The target is a DUF2845 domain-containing protein from Pseudomonas.

Target sequence: MKKVLAKTVLMLGLTATAVVAHAATDTLRCGSQLISVGDRMFEVQQKCGQPVSQDIVGYKETVNHFRQVDQVQVQEWIYGPNSGMYQYLRFEGGRLVRIDSKRGR

Starting minibinder sequence: QQEFRRIRQQFQQITEFYEEIQRALQSGNFDNPQQRRNLEQFYRNYRRLYERFRRRYLRARREERRRQRQ

Co-folded model of the target and the binder:
């Protein structure tokens, strides 16, 4: 086997692995569907359906290029219970950023 | 001065998602009838959030217009 082929595959694999690893670490299964950190609120609704609770829980401040304070909306959706477990989904600016599993109470 | 801008931004963000749901319902492009019913239920529930922030925005707009007239 030519050494050139091995070198090319190694380089491509390293690049792809780094990106995929970060995107795949925060996921939740909803039936046969999978949601991931980075998904839009609409995608999550389509895959997971109606949460048992949803609300706007705050705003995250950011600074625009004019050094003015802007806000992105923070929403929390709660799914469950499933065997006593609830899934808390945090959205910032319409994007899923965190999934926490908690036992009820 | 910046309070009205913040409240307007909050309402704009809520409105964007509310309108996205409306467009999806109006499109009629669903894989099955249950998907449509699920989105309709979600839309009805989300309307409560939208209306709460719409009222907040309208109140803030009235106050801002009064301030500008003084």
């Amino acid at each position: 086997m030519k050494k050139v082929l091995a070198k090319t595959v190694l380089m491509l694999g390293l690049t792809a692995t780094a990106v995929v690893a970060h995107a795949a670490t925060d996921t939740l299964r909803c039936g046969s569907q999978l949601i991931s950190v980075g998904d839009r609120m609409f995608e999550v609704q389509q895959k997971c359906g109606q949460p048992v609770s949803q609300d706007i829980v705050g705003y995250k401040e950011t600074v625009n290029h004019f050094r003015q304070v802007d806000q992105v909306q923070v929403q929390e959706w709660i799914y469950g219970p499933n065997s006593g477990m609830y899934q808390y989904l945090r959205f910032e600016g319409g994007r899923l950023v965190r999934i926490d599993s908690k036992r009820g109470r | 001065q910046q309070e009205f801008r913040r409240i307007r931004q909050q309402f704009q963000q809520i409105t964007e998602f509310y309108e996205e749901i409306q467009r999806a319902l109006q499109s009629g492009n669903f894989d099955n009838p249950q998907q449509r019913r699920n989105l309709e239920q979600f839309y009805r529930n989300y309307r409560r959030l939208y209306e709460r922030f719409r009222r907040r925005y309208l109140r803030a707009r009235r106050e801002e217009r009064r301030r500008q007239r003084q």

All structures and binding outcomes here are computed predictions, with no measurements behind them.

The first candidate carries N45W, which in this model appears to leave the binder far worse at binding the target. N45, on the binder's second helix, hydrogen-bonds to target Q50. With tryptophan there, the binder cannot be placed on the target with confidence. The large ring may be a poor substitute for a small amide in these surroundings. The starting sequence remains the working design.

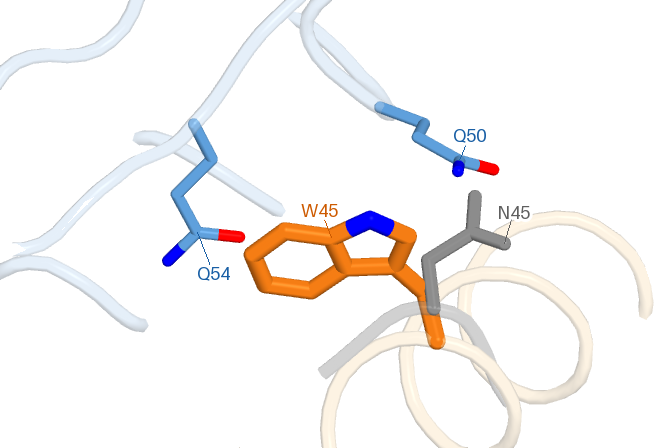
N45W near target Q50 and Q54, with the old side chain in gray, the new one in orange and target residues in blue. In every panel, a dashed line is a polar contact in that particular model; some don't hold up in repeat predictions, and the text doesn't count them.

Between the working design and its I14Q variant, the better predicted binder is the working design, by a wide margin. I14, on the binder's first helix, rests against target I56, whereas glutamine lies against target Q73. Binder F53 also leaves target I56 for Y59, and binder R5 loses its salt bridge to target D70. Uncovering the nonpolar I56 plausibly hurts this version of the interface, and the edit is dropped.

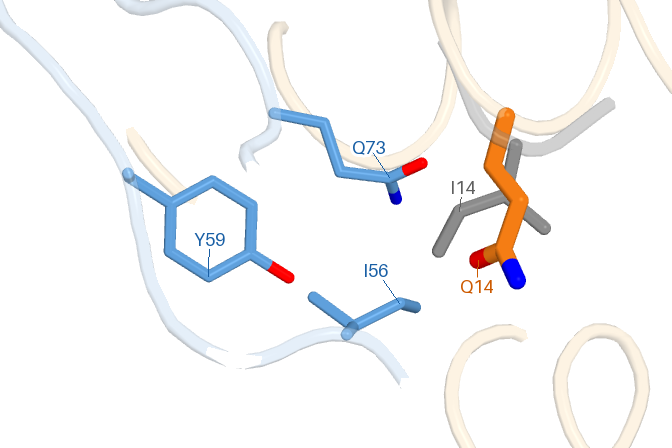
I14Q with target I56, Y59 and Q73.

Judged against the working design, Q10R confers improved predicted binding. Both glutamine and arginine at this first-helix position lie against target Y59 and hydrogen-bond to target Q71, so the direct contacts do not explain the gain. Arginine's flat, charged tip may suit the tyrosine ring better. Elsewhere, binder Q9 gains a hydrogen bond to the backbone of target Q71, and binder Q41 meets target Q50. Q10R joins the working design.

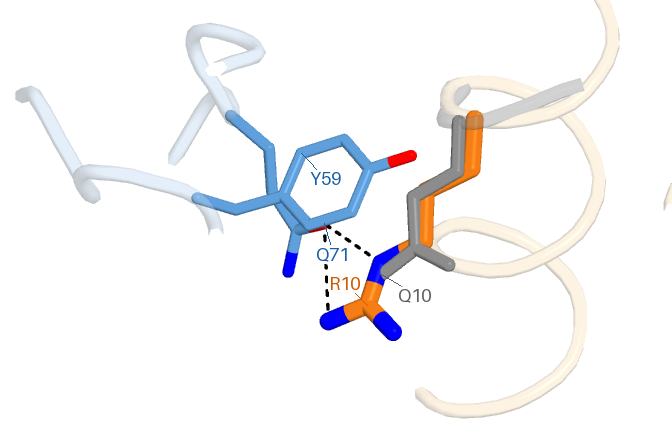
Q10R with target Y59 and Q71.

If you make F42L in this binder, predicted binding goes up. The second-helix phenylalanine spreads across target Q45, Q50, P51, Q54 and W77. Leucine keeps Q45 and W77 and reaches the target's own F42, suggesting that a compact aliphatic group fits better among these aromatic rings. The first helix adjusts too: binder F17 trades target F42 and W77 for Q73, G93 and G94, and binder I14 eases away from target I56. F42L is carried forward with Q10R.

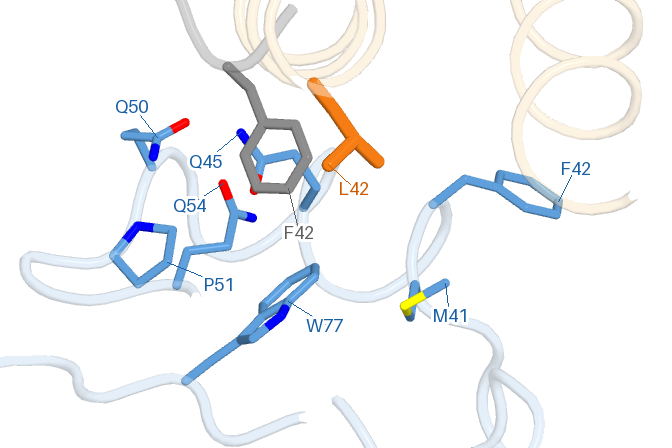
Binder F42L among target M41, F42, Q45, Q50, P51, Q54 and W77.

For the L39V candidate, the computed verdict is inconsequential. Binder L39, on the second helix, touches target F42 and Q46, while the shorter valine reaches only Q46. Binder Q35 gains a hydrogen bond to that same glutamine, which may offset the loss. The working design keeps leucine.

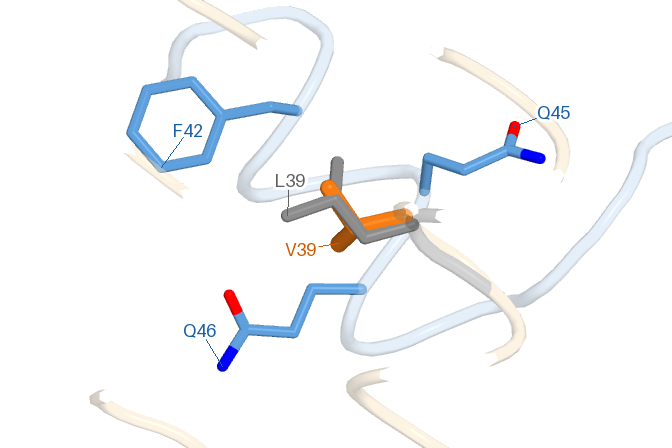
L39V with target F42, Q45 and Q46.

Tried again on the current working design, N45W appears in the model to leave binding no better or worse. Asparagine here hydrogen-bonds to target Q50 and Q54, and tryptophan instead lies against target Q54, D55 and Q75, apparently replacing polar bonds with broad surface contact. An edit that was very costly before Q10R+F42L is thus tolerated after them, though it is not adopted.

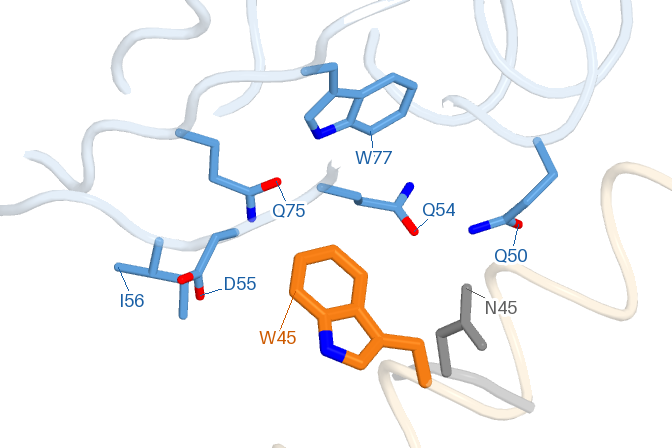
N45W with target Q50, Q54, D55, I56, Q75 and W77.

Of the working design and the I21T variant, neither is predicted to be the better binder. Isoleucine at this first-helix position only grazes target F42, as does threonine, so there is probably little nonpolar contact to lose. Binder Y46 gives up its hydrogen bond to target Q75 while binder Q35 gains one to target Q46. Isoleucine stays.

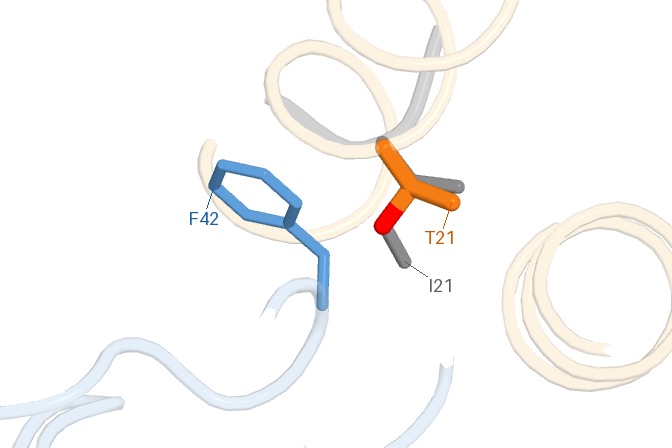
I21T beside target F42.

Set against the working design, Y43A confers essentially no change in predicted binding. Neither tyrosine nor alanine at this second-helix position makes lasting contact with the target, which is probably why a whole aromatic ring can go. The edit is not kept.

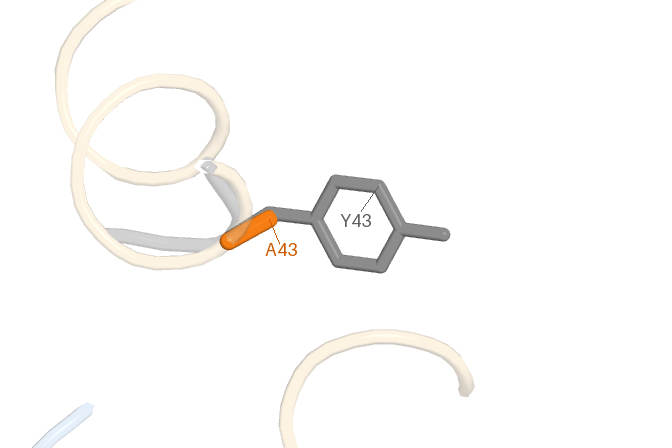
Y43A, with no target residue near enough to be drawn.

If you make F17V, predicted binding stays put. The phenylalanine on the binder's first helix covers target M41, Q73, G93 and G94, whereas valine merely brushes M41. The contacts do not explain why so much can be lost at no evident cost, and they caution against equating contact with contribution. The working design retains F17.

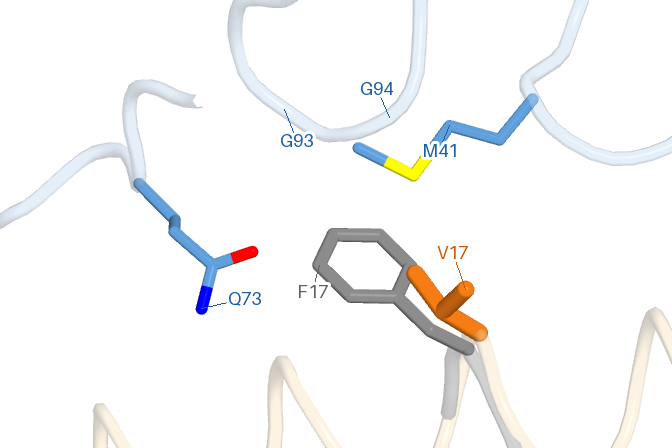
F17V with target M41, Q73, G93 and G94.

I14Q returns, now alongside Q10R+F42L, and the computed verdict is neutral. Binder I14 by now only skims target I56 and Q73, and glutamine forms a hydrogen bond to Q73. The earlier penalty may have depended on close packing against I56 that isoleucine no longer provides. The working design is unchanged.

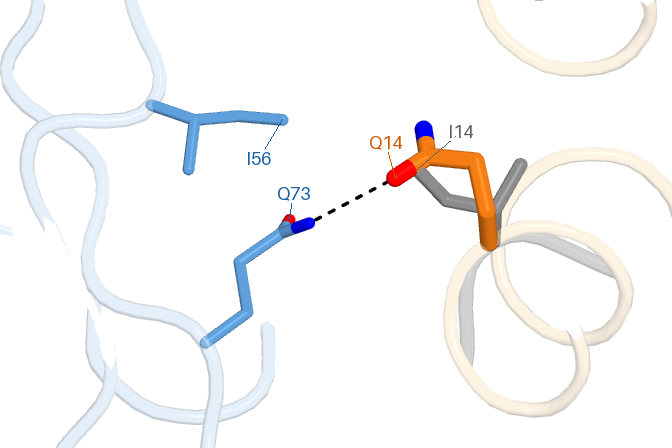
I14Q with target I56 and Q73.

In this model, L58E appears to leave the binder about as good at binding as before. The position lies far along the second helix, where neither leucine nor glutamate steadily engages the target, so the new negative charge probably has little to act on. Leucine is retained.

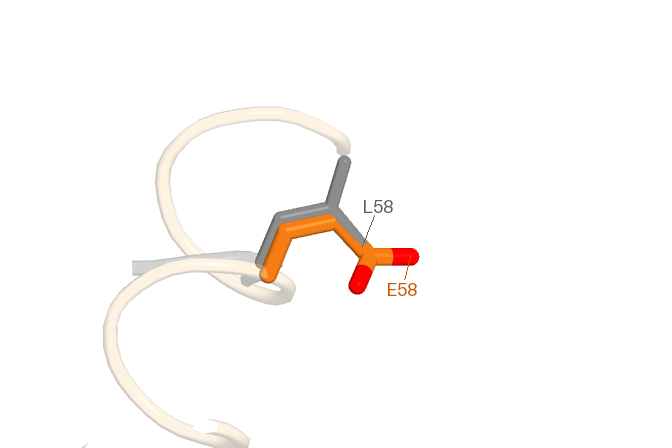
L58E, with no target residue close enough to show.

Between the working design and the Q35I variant, the working design is by far the better predicted binder. Q35, early in the binder's second helix, hydrogen-bonds to target Q33 and leans on target Q46. The variant yields no reliable bound arrangement. Isoleucine's side chain cannot form hydrogen bonds, which suggests that this polar patch needs a polar partner. The edit is discarded.

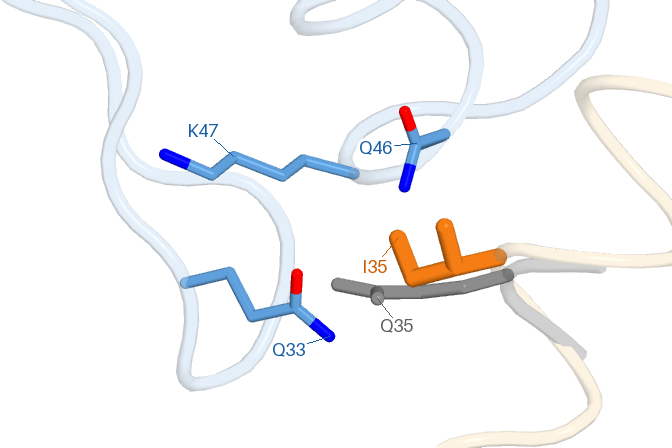
Q35I, laid onto the earlier design's pose, with target Q33, Q46 and K47.

Judged against the working design, N38V confers greatly diminished predicted binding. Binder N38, on the second helix, nestles against target Q45, Q46 and G49. Its backbone hydrogen-bonds to Q45, and its side chain to the backbone of Q46. With valine, the model finds no convincing complex. A likely reason is that a branched hydrocarbon cannot satisfy the target's backbone as the amide does. Asparagine stays.

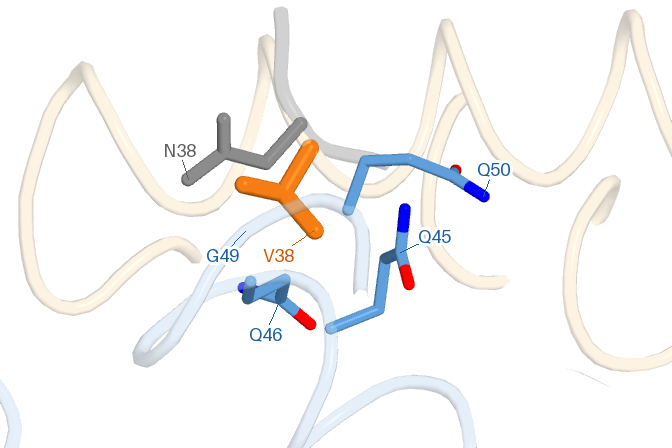
N38V, overlaid on the earlier design's pose, with target Q45, Q46, G49 and Q50.

If you make F53I, predicted binding goes down. The phenylalanine on the binder's second helix presses against target I56, while isoleucine loses that contact and only grazes target Y59. Both side chains are nonpolar, so the ring's reach and shape seem to be what matter. The working design keeps F53.

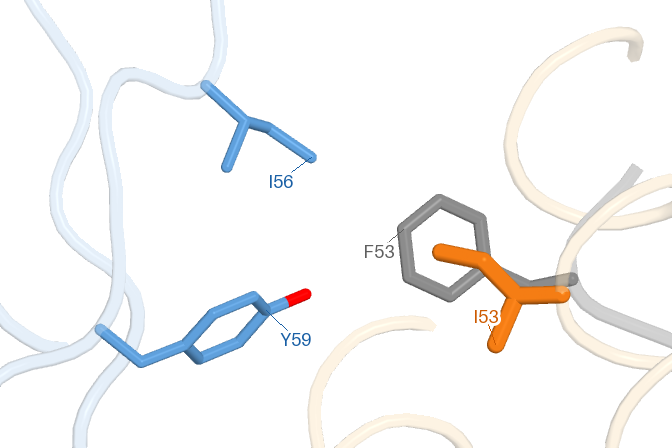
F53I with target I56 and Y59.

For the R5V candidate, the computed verdict is no real change. R5, near the start of the binder's first helix, forms a salt bridge with target D70 and a hydrogen bond to the backbone of target V69. Valine makes no lasting contact. Polar pairs at the rim of an interface compete with water and often contribute little, which may be the case here. The edit is not taken up.

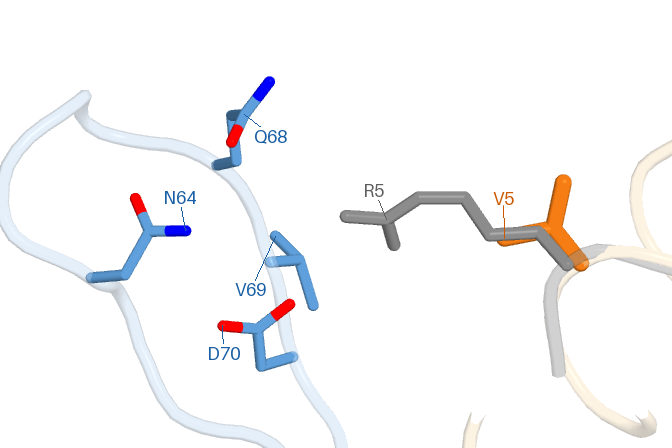
R5V with target N64, Q68, V69 and D70.

In this model, N38D appears to leave the binder far worse at binding the target. The fit of asparagine against target Q45, Q46 and G49 gives way to an uncertain placement of the whole binder. Aspartate has nearly the same shape, but it is charged and, like valine, has no side-chain hydrogen-bond donor. Together the two edits suggest that donating to the backbone of target Q46 is important. Binder N38 is retained.

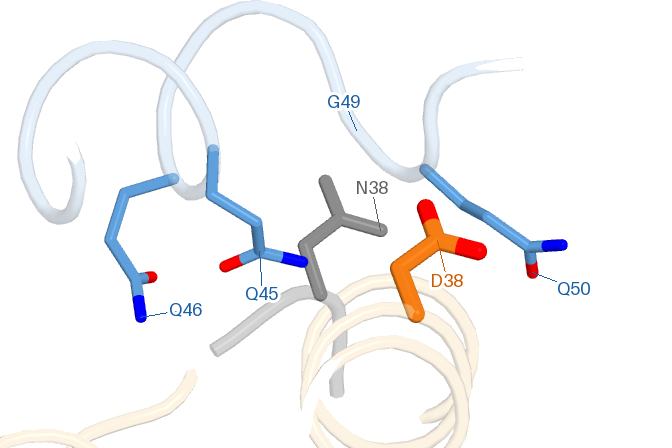
N38D, laid onto the earlier design's pose, with target Q45, Q46, G49 and Q50.

Of the working design and the N45S variant, the much better predicted binder is the working design. Binder N45 hydrogen-bonds to target Q50 and Q54, and with serine no dependable complex emerges. Serine is polar, but may be too short to span those glutamines and too small to compensate by packing, as tryptophan seems to do in this same background. The edit is dropped.

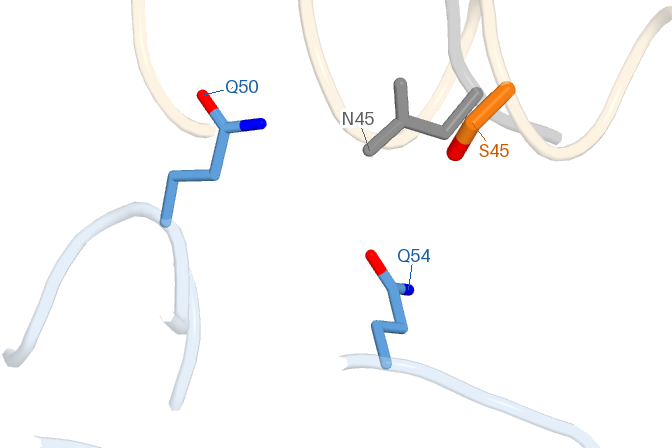
N45S with target Q50 and Q54.

The best design overall carries Q10R+F42L and is predicted to bind far better than the starting sequence, with a confidently modelled interface.

Final sequence: QQEFRRIRQRFQQITEFYEEIQRALQSGNFDNPQQRRNLEQLYRNYRRLYERFRRRYLRARREERRRQRQ

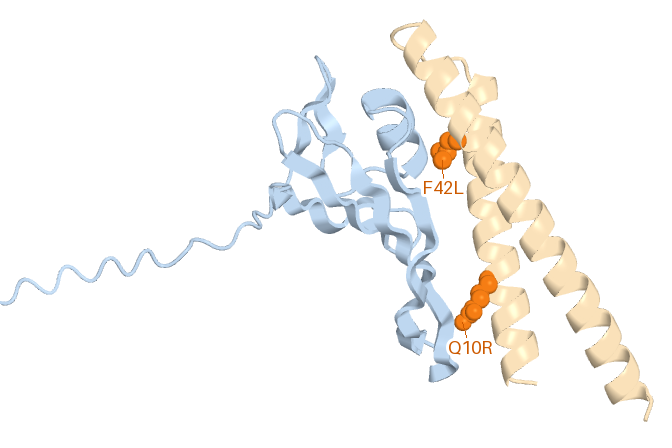
The whole final complex, with the target in pale blue, the binder in pale orange and the side chains changed by Q10R+F42L as orange spheres.

Against this target, the predictions favor a binder whose second helix meets a glutamine-rich surface with amides of its own: Q35 for target Q33 and Q46, N38 for target Q45 and the backbone of Q46, and N45 for target Q50 and Q54. Alongside these they favor well-fitted nonpolar groups, with leucine over phenylalanine at binder position 42, against target F42 and W77, and phenylalanine over isoleucine at binder position 53, against target I56. On the first helix, they prefer arginine to glutamine at position 10, beside target Y59 and Q71.

The binder substitutions to avoid, on these predictions, are isoleucine at 35 or 53, valine or aspartate at 38, and serine at 45. Binder positions 5, 17, 21, 39, 43 and 58 each tolerate the one replacement tried, without gain. N45W and I14Q are predicted to be very harmful in the starting design and neutral once Q10R+F42L are present, so tolerance seen in one version of the interface should not be assumed in another.